# Mutating a nanobody against a lasso peptide B2 protein

The target is the lasso peptide biosynthesis B2 protein from Bacteroides.

Target sequence: MRSNRKKVRYLYKFAQISFKEKMFLLEAVYFLLYFEAYLYFASFHSCIKKLQVRNTEMRDNVELLKTVKVAIRRGNKLAFWDNKCLVCSLAARRMLEKRGISSTLHLGVRYASAHEMEAHSWLTVGDFHVTPNTDNSFKEIHQL

Starting nanobody, numbered sequentially along the chain: EVQLVESGGGLVQAGGSLRLSCVASGIGFGMLQMAWYRQPPGNERDWVATIVLDVARYADSVKGRFTVSRDNAKNTLYLQMNSLEPEDTATYYCWDKLRKIWGQGTLVTVSS

Predicted structure:
């Protein structure tokens, strides 16, 4: 009973977004799935080479950046599984690359506890965070 | 299917050294976020060390004695264990955090 109301609310929200936003969402879901599979099967060396690919032909387009950011966020919420921060960043980077926008992929670490170190990745175009850096608590170790 | 296989365990006298290896078998995979854990006999698994790309962190009990490294060409993670103590006796496991898979473990026994 209550789950049907949640499904109707979700479908209603999806129907309210524009056709352009729907197309970006479908693209985001595709690349999220693609990079999830890629990272699962790819070797360490292959992953590093993929992370280093970068286009340099750019103009900032804040509206396009926001559209990609929202599409990745929406696509990640639709997934049956939580996508890793790296998967989200790679998907967003690919979407921007197709549209001629160069981005910077950041890799960082922090101490989650006395026993663990957490890793995080985030994507920027200039100062705009296309995928977030949670709390800015991660110490950056690489840029790609 | 991706599997992690540990090796290099065995019996060693206190003060000795061992080098453990963790090799990916099957389809290739990335080792971006890897860790070593150990399970002493009759106890729960304890964290030993974590490596993310070039950055490693160690449990206080092993700092200065253990070193994590990797060989990207061989898709192999290493644990160099020096100045071993009887308290280091355990089954050692590697952990791939990104794929959430464990290796099968390798037994290290440190005799007095």
């Amino acid at each position: 009973m209550r789950s049907n109301r949640k499904k109707v609310r979700y479908l209603y929200k999806f129907a309210q977004i524009s056709f352009k936003e729907k197309m970006f969402l479908l693209e985001a879901v595709y690349f999220l799935l693609y990079f999830e599979a890629y990272l699962y099967f790819a070797s360490f060396h292959s992953c590093i080479k993929k992370l280093q690919v970068r286009n340099t032909e750019m103009r900032d387009n804040v509206e396009l950046l926001k559209t990609v950011k929202v599409a990745i966020r929406r696509g990640n919420k639709l997934a049956f599984w939580d996508n890793k921060c790296l998967v989200c960043s790679l998907a967003a980077r690919r979407m921007l690359e197709k549209r001629g926008i160069s981005s910077t992929l950041h890799l960082g670490v922090r101490y989650a506890s006395a026993h663990e170190m957490e890793a995080h990745s985030w994507l920027t175009v200039g100062d705009f965070h296309v995928t977030p850096n949670t709390d800015n608590s991660f110490k950056e170790i690489h840029q790609l | 299917e991706v599997q992690l296989v540990e090796s290099g365990g065995g019996l060693v006298q206190a003060g000795g050294s061992l080098r453990l290896s963790c090799v990916a078998s099957g389809i290739g995979f990335g080792m971006l976020q890897m860790a070593w854990y150990r399970q002493p006999p009759g106890n729960e698994r304890d964290w030993v060390a974590t490596i993310v790309l070039d950055v490693a962190r160690y449990a206080d009990s092993v700092k200065g004695r253990f070193t994590v490294s990797r060989d990207n060409a061989k898709n192999t993670l290493y644990l160099q264990m020096n100045s071993l103590e009887p308290e280091d006796t355990a089954t050692y496991y590697c952990w791939d955090k990104l794929r959430k898979i464990w290796g099968q473990g390798t037994l290290v026994t440190v005799s007095s």

All structures and outcomes here come from computation, and none has been measured.

## Round 1: Q33W/R57L

The nanobody's Q33 sits in CDR1 and R57 in CDR2. The starting design has no reliable placement on the target, so neither has known contacts. Judged against that start, the variant's predicted hold is firmer, and it becomes the reference.

W33 rests against target A119 and H120, and L57 against V109. Trading polar side chains for hydrophobic ones probably supplies a surface to bury against these strands, though the credit can't be divided.

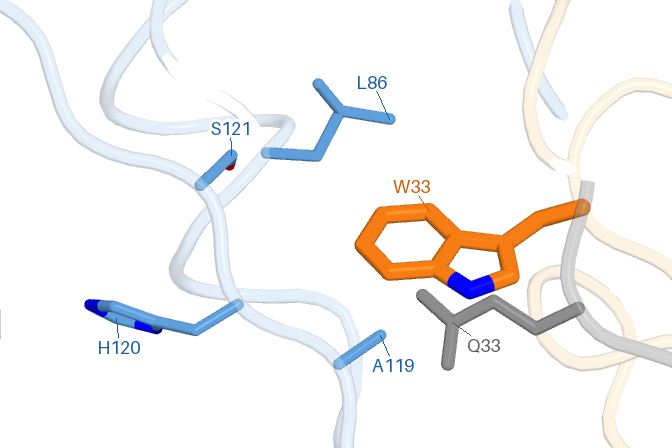
Q33W beside target L86, A119, H120 and S121, with the old side chain gray, the new one orange and target residues blue. In every panel, a dashed line is a polar contact in that particular model; only those that persist from model to model count as bonds in the text.

## Round 2: L32F/L57Q

In CDR1, L32 lies against target helix residues F44, C47 and I48, while the binder's L57 meets V109. The predicted effect on binding is neutral, so the reference stays.

F32 trades target I48 for L39, Q57 moves to I141, and the binder's framework Y37 gains a hydrogen bond to the target's M117 backbone. These exchanges may roughly cancel.

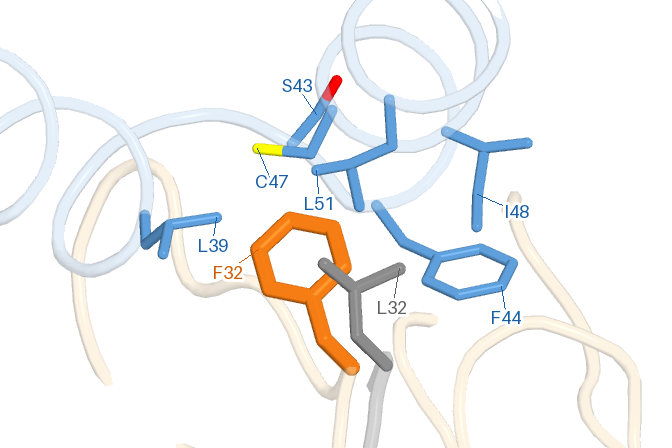
L32F with target L39, F44, C47 and I48.

## Round 3: K97S/L98N

Both mutations fall in CDR3, where K97 grazes target A119 and L98 leans on L86. Our model suggests that the pair has little effect on recognition, and neither is kept.

Neither new residue makes a lasting contact. The binder's G28 loses its backbone bond to target A42, and its Y37 switches hydrogen-bond partners from E116 to the M117 backbone. The contacts don't explain why these losses cost so little.

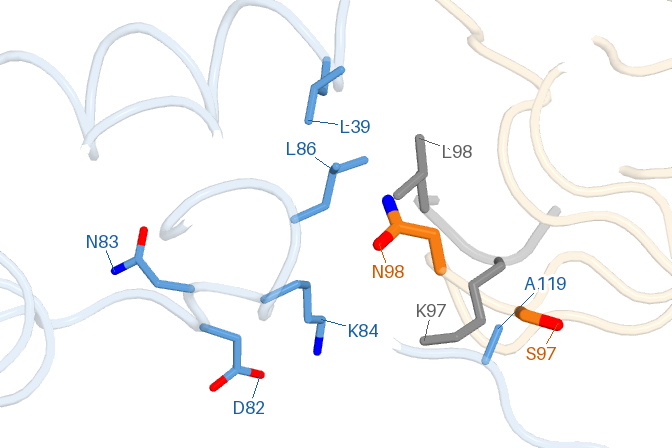
K97S/L98N near target K84, L86 and A119.

## Round 4: F29L/L32F

The binder's F29, in CDR1, brushes target residues F41 through F44, and L32 contacts F44, C47 and I48. The variant's computed hold is neither firmer nor looser than the reference's, and it is set aside.

L29 just reaches target A42, F32 again swaps I48 for L39, and the binder's V55 leaves I141. Position 29 seems peripheral, and a ring at 32 appears to relocate contact without improving it.

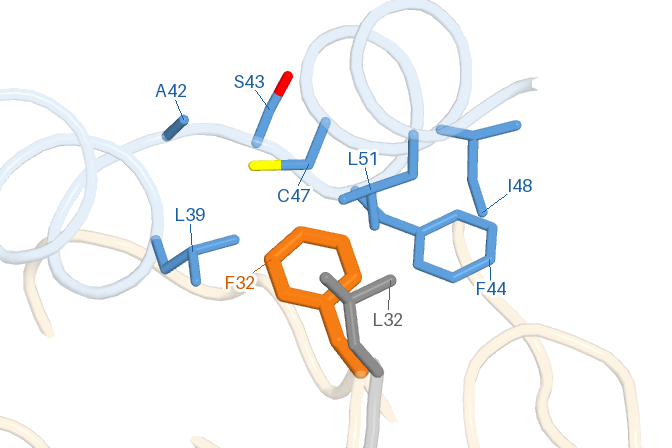
L32F among target L39, A42, F44, C47 and I48.

## Round 5: L57Y/K97Y

The binder's L57 touches target V109, and K97 only skims A119. The predicted effect on binding is positive, making this the new reference.

Y57 spans target V109, M117 and K139 and hydrogen-bonds to K139. Y97 covers E118 and A119 and bonds to the M117 backbone. The binder's G28 and Y37 change as in round 3. Tyrosine plausibly suits both sites because its ring covers the strands while its hydroxyl can reach a polar partner.

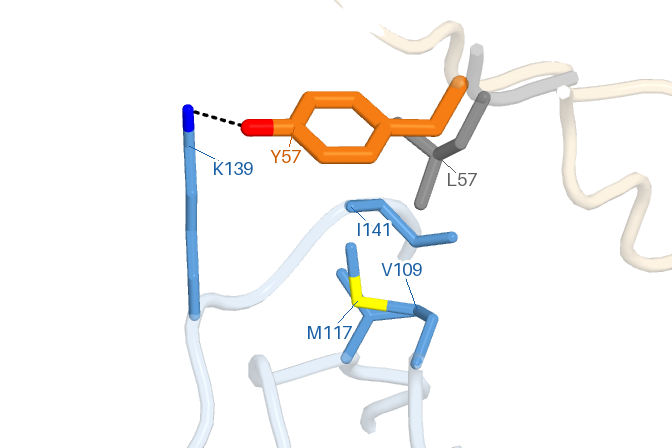
L57Y with target V109, M117, K139 and I141.

## Round 6: L53R/Y57W

In CDR2, L53 nestles among target I48, L51, L107 and L144, and Y57 holds V109, M117 and K139. Our model suggests that the pair severely hinders recognition, so the reference stands.

The nanobody shifts, losing hydrogen bonds to the backbone of target A42 and L39. R53 ends up against H45 and I48, and W57 touches only I141. A charge is probably unwelcome in that hydrophobic cluster, though the lost K139 bond may matter too.

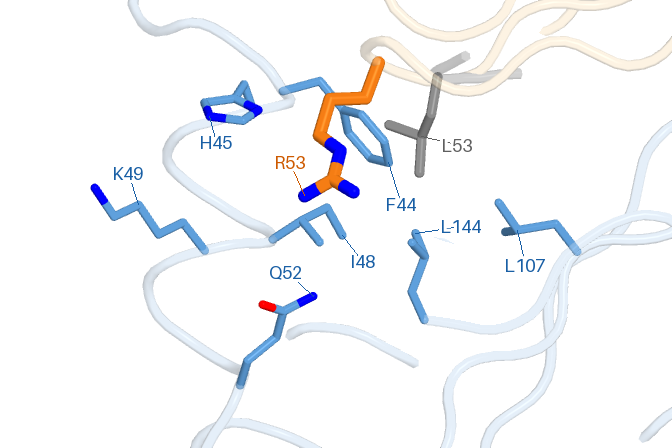
L53R near target H45, I48, L107 and L144.

## Round 7: T50S/Y57L

T50, in CDR2, lightly touches target V109 and M117, both also contacted by the binder's Y57. Against the reference, the predicted hold is looser, and both mutations are dropped.

S50 makes no steady contact. L57 meets target V109 and I141 but gives up M117 and the K139 bond, and the binder's G30 loses its backbone bond to A42. Since T50 contributed little contact, losing the tyrosine is the likelier cause.

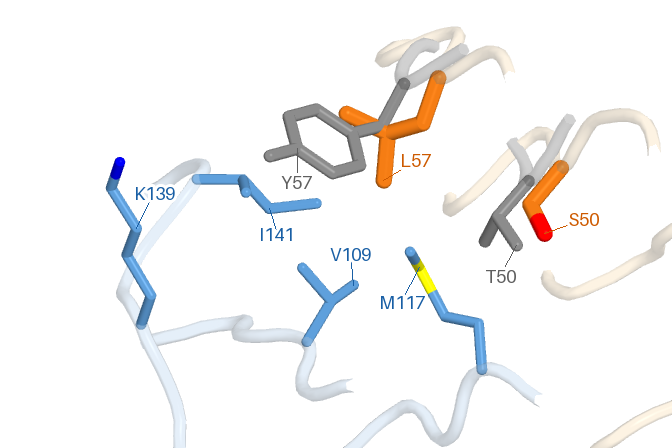
T50S/Y57L with target V109, M117, K139 and I141.

## Round 8: L32W/Y97A

The binder's L32 sits on the target's F44 helix, while Y97 covers E118 and A119 and bonds to M117. The modelled effect on binding is negative, leaving the reference unchanged.

W32 reaches target L39 and S43 but leaves I48, and A97 loses touch altogether. The pose moves, separating the binder's W33 from S121, D46 from H115 and G30 from A42. Extra bulk at 32, the missing ring at 97, or both could be responsible.

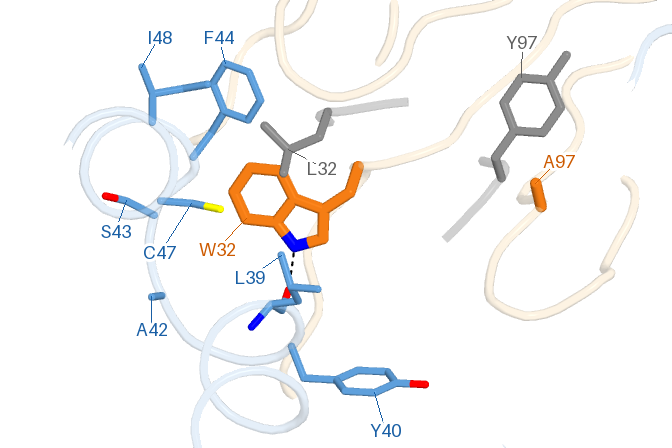
L32W/Y97A, with target L39, S43, F44, C47 and I48 drawn.

## Round 9: G28M/V52L/L53F

G28, in CDR1, grazes target F41. In CDR2, V52 contacts target L107 and I141, and L53 occupies the hydrophobic cluster. Our model suggests that the trio enhances recognition, and it becomes the reference.

L52 adds target A119, and F53 adds L86, each keeping its earlier partners. M28 has no persistent contact, and the binder's G30 loses its A42 bond. Fuller packing by the larger CDR2 side chains is the likely benefit, although no mutation is tested alone.

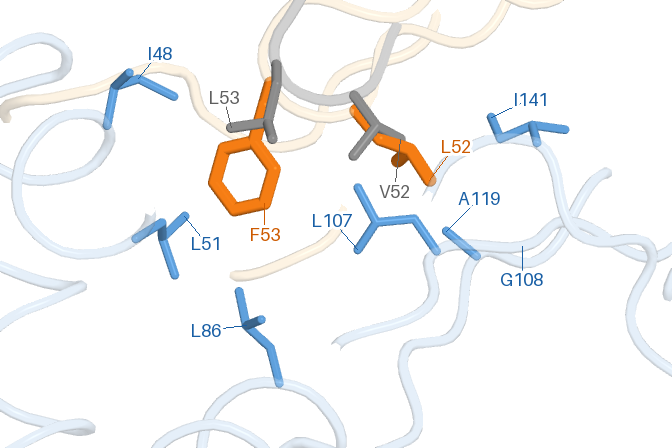
V52L/L53F among target I48, L51, L86, L107, A119 and I141.

## Round 10: L52I/Y57L

The binder's L52 touches target L107, A119 and I141. Y57 now reaches I141 as well as V109, M117 and K139. The variant's predicted hold is looser than the reference's, so it is discarded.

I52 misses target A119, L57 loses M117 and K139, and the binder's F53 slips off L86. Both positions remain hydrophobic, which suggests that shape and hydrogen bonding also count.

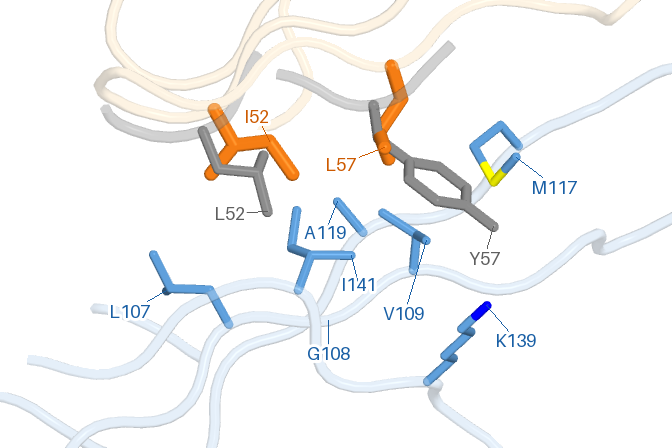
L52I/Y57L with target L107, V109, M117, A119, K139 and I141.

## Round 11: F53A/Y57W/Y97L

The binder's F53 fills the cluster around target L107, while Y57 and Y97 bond to K139 and M117, respectively. The computed effect on binding is strongly negative, and the reference remains.

A53 touches only target F44. W57 retains V109 and I141, and L97 keeps the old packing, but both hydrogen bonds vanish. Framework contacts around target H115 also rearrange. Emptying the cluster probably compounds the loss of those bonds.

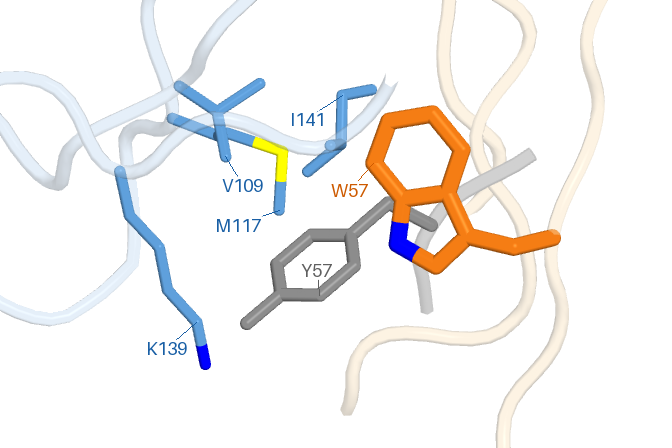
Y57W beside target V109, M117, K139 and I141.

## Round 12: L52R/Y57F

The binder's L52 lies against target L107, A119 and I141, and Y57 hydrogen-bonds to K139. Our model suggests that the pair greatly hinders recognition, so neither is carried forward.

No reliable pose emerges, leaving no contacts to inspect. Arginine would bring charge into a nonpolar site and phenylalanine lacks the hydroxyl, so either could contribute.

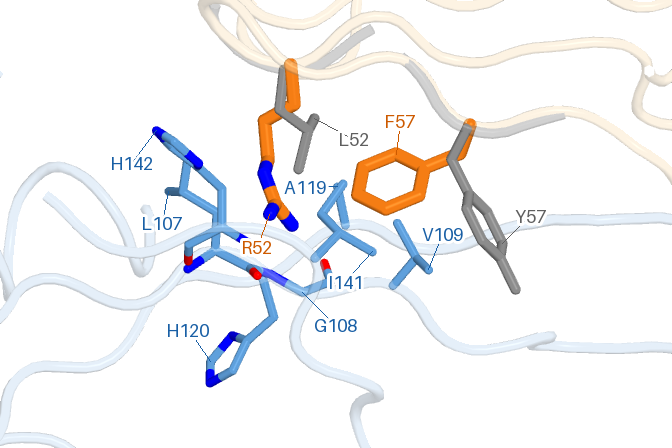
L52R/Y57F laid onto the reference's pose, near target L107, V109, A119 and I141.

## Round 13: F53K/Y57N

In the reference, F53 contacts target I48, L51, L86, L107 and L144, and Y57 stretches from V109 to K139. The variant's predicted hold is far looser, and it is rejected.

Again the model cannot place the nanobody with confidence. As with arginine in round 6, a charge at 53 probably clashes with its oily surroundings, while asparagine offers much less surface at 57.

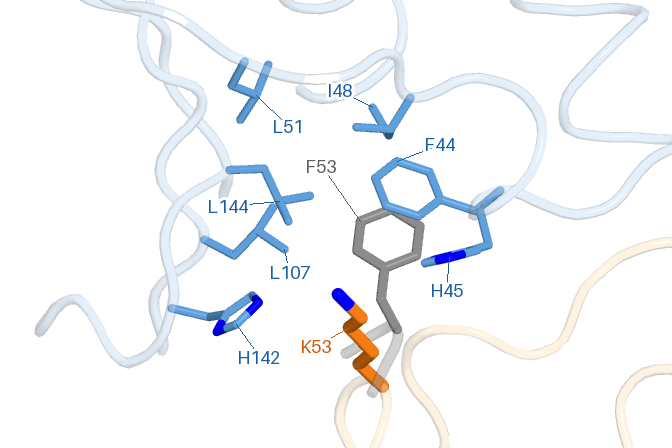
F53K near target I48, L51, L107 and L144.

## Round 14: Y57R/Y97K

These mutations restore the starting residues in place of the binder's tyrosines, which both contact target M117. The predicted effect on binding is strongly negative, and the reference is retained.

The variant has no dependable pose, even with W33, L52 and F53 present. Flexible, charged side chains seem poor substitutes for the two rings, and R57 might also repel target K139.

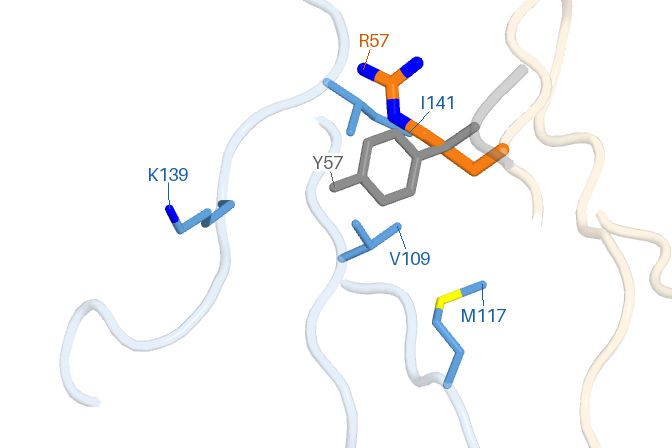
Y57R with target V109, M117, K139 and I141.

## Round 15: W33Y/Y57R/L98N

The binder's W33 now contacts target C85, L86, L107 and A119 through S121. Y57 bonds to K139, and L98 rests on K84 and L86. Our model suggests that these mutations hinder recognition, and none is kept.

Y33 gains a hydrogen bond to target S121 but loses C85, A119 and H120. R57 retains only I141, and N98 only K84. One new bond apparently cannot repay so much lost contact.

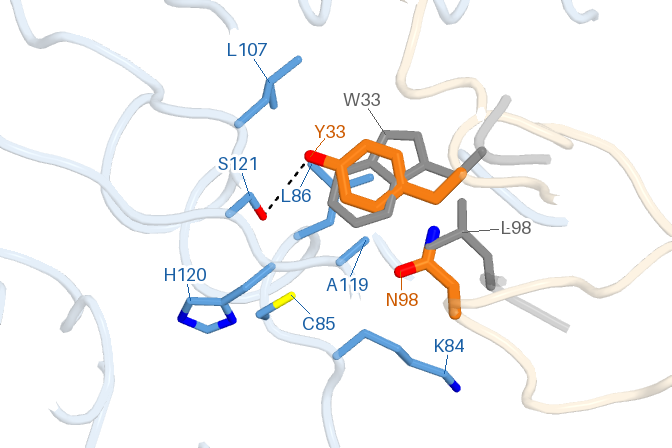
W33Y/L98N among target K84, C85, L86, A119, H120 and S121.

## Round 16: Y97K/L98N

In CDR3, Y97 covers target M117 through A119, and L98 touches K84 and L86. Judged against the reference, the predicted hold is far looser, so nothing changes.

K97 merely skims target A119, N98 keeps just its backbone bond to K84, and the binder's R99 loses its bond to L39. New contacts elsewhere don't compensate. L98N was tolerated in round 3, which points toward the tyrosine, although that was a different background.

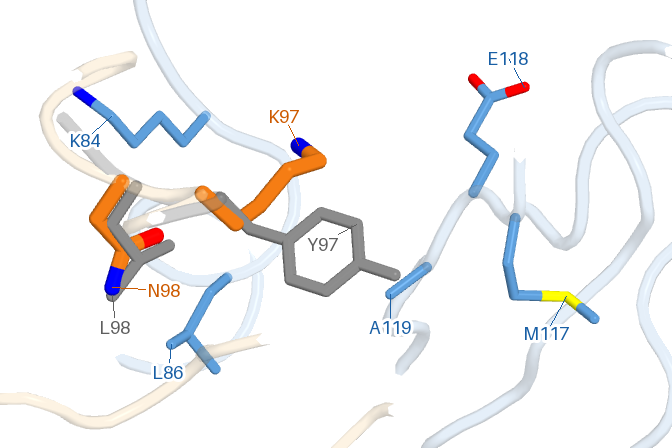
Y97K/L98N with target K84, L86, M117, E118 and A119.

## What the target wants

The best design comes from round 9 and carries G28M/Q33W/V52L/L53F/R57Y/K97Y. It is predicted to bind far better than the start, with moderate confidence in the interface.

Final sequence: EVQLVESGGGLVQAGGSLRLSCVASGIMFGMLWMAWYRQPPGNERDWVATILFDVAYYADSVKGRFTVSRDNAKNTLYLQMNSLEPEDTATYYCWDYLRKIWGQGTLVTVSS

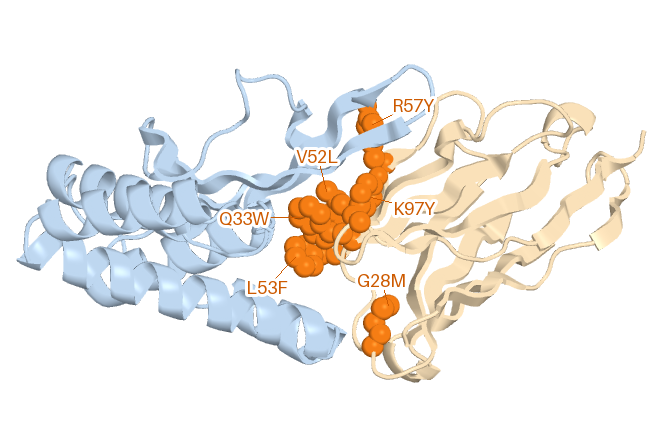
The final complex, with the target pale blue, the binder pale orange and side chains that differ from the start as orange spheres.

The predictions favor a hydrophobic core around target L107: tryptophan at binder position 33, leucine at 52 and phenylalanine at 53, reaching the patch formed with I48, L51, L86 and L144. They also favor tyrosines at 57 and 97, which combine ring packing with hydrogen bonds to target K139 and the M117 backbone.

Around that core, the binder's L32 meets target F44, L98 meets K84 and L86, and framework Y37, D46 and W47 engage H115 through M117. Larger rings at 32 show no predicted benefit, and M28 may be a passenger.

Because mutations always came in groups, individual effects remain inferences. Still, the predictions argue against charge at 52 or 53, a tiny side chain at 53, and replacing either tyrosine.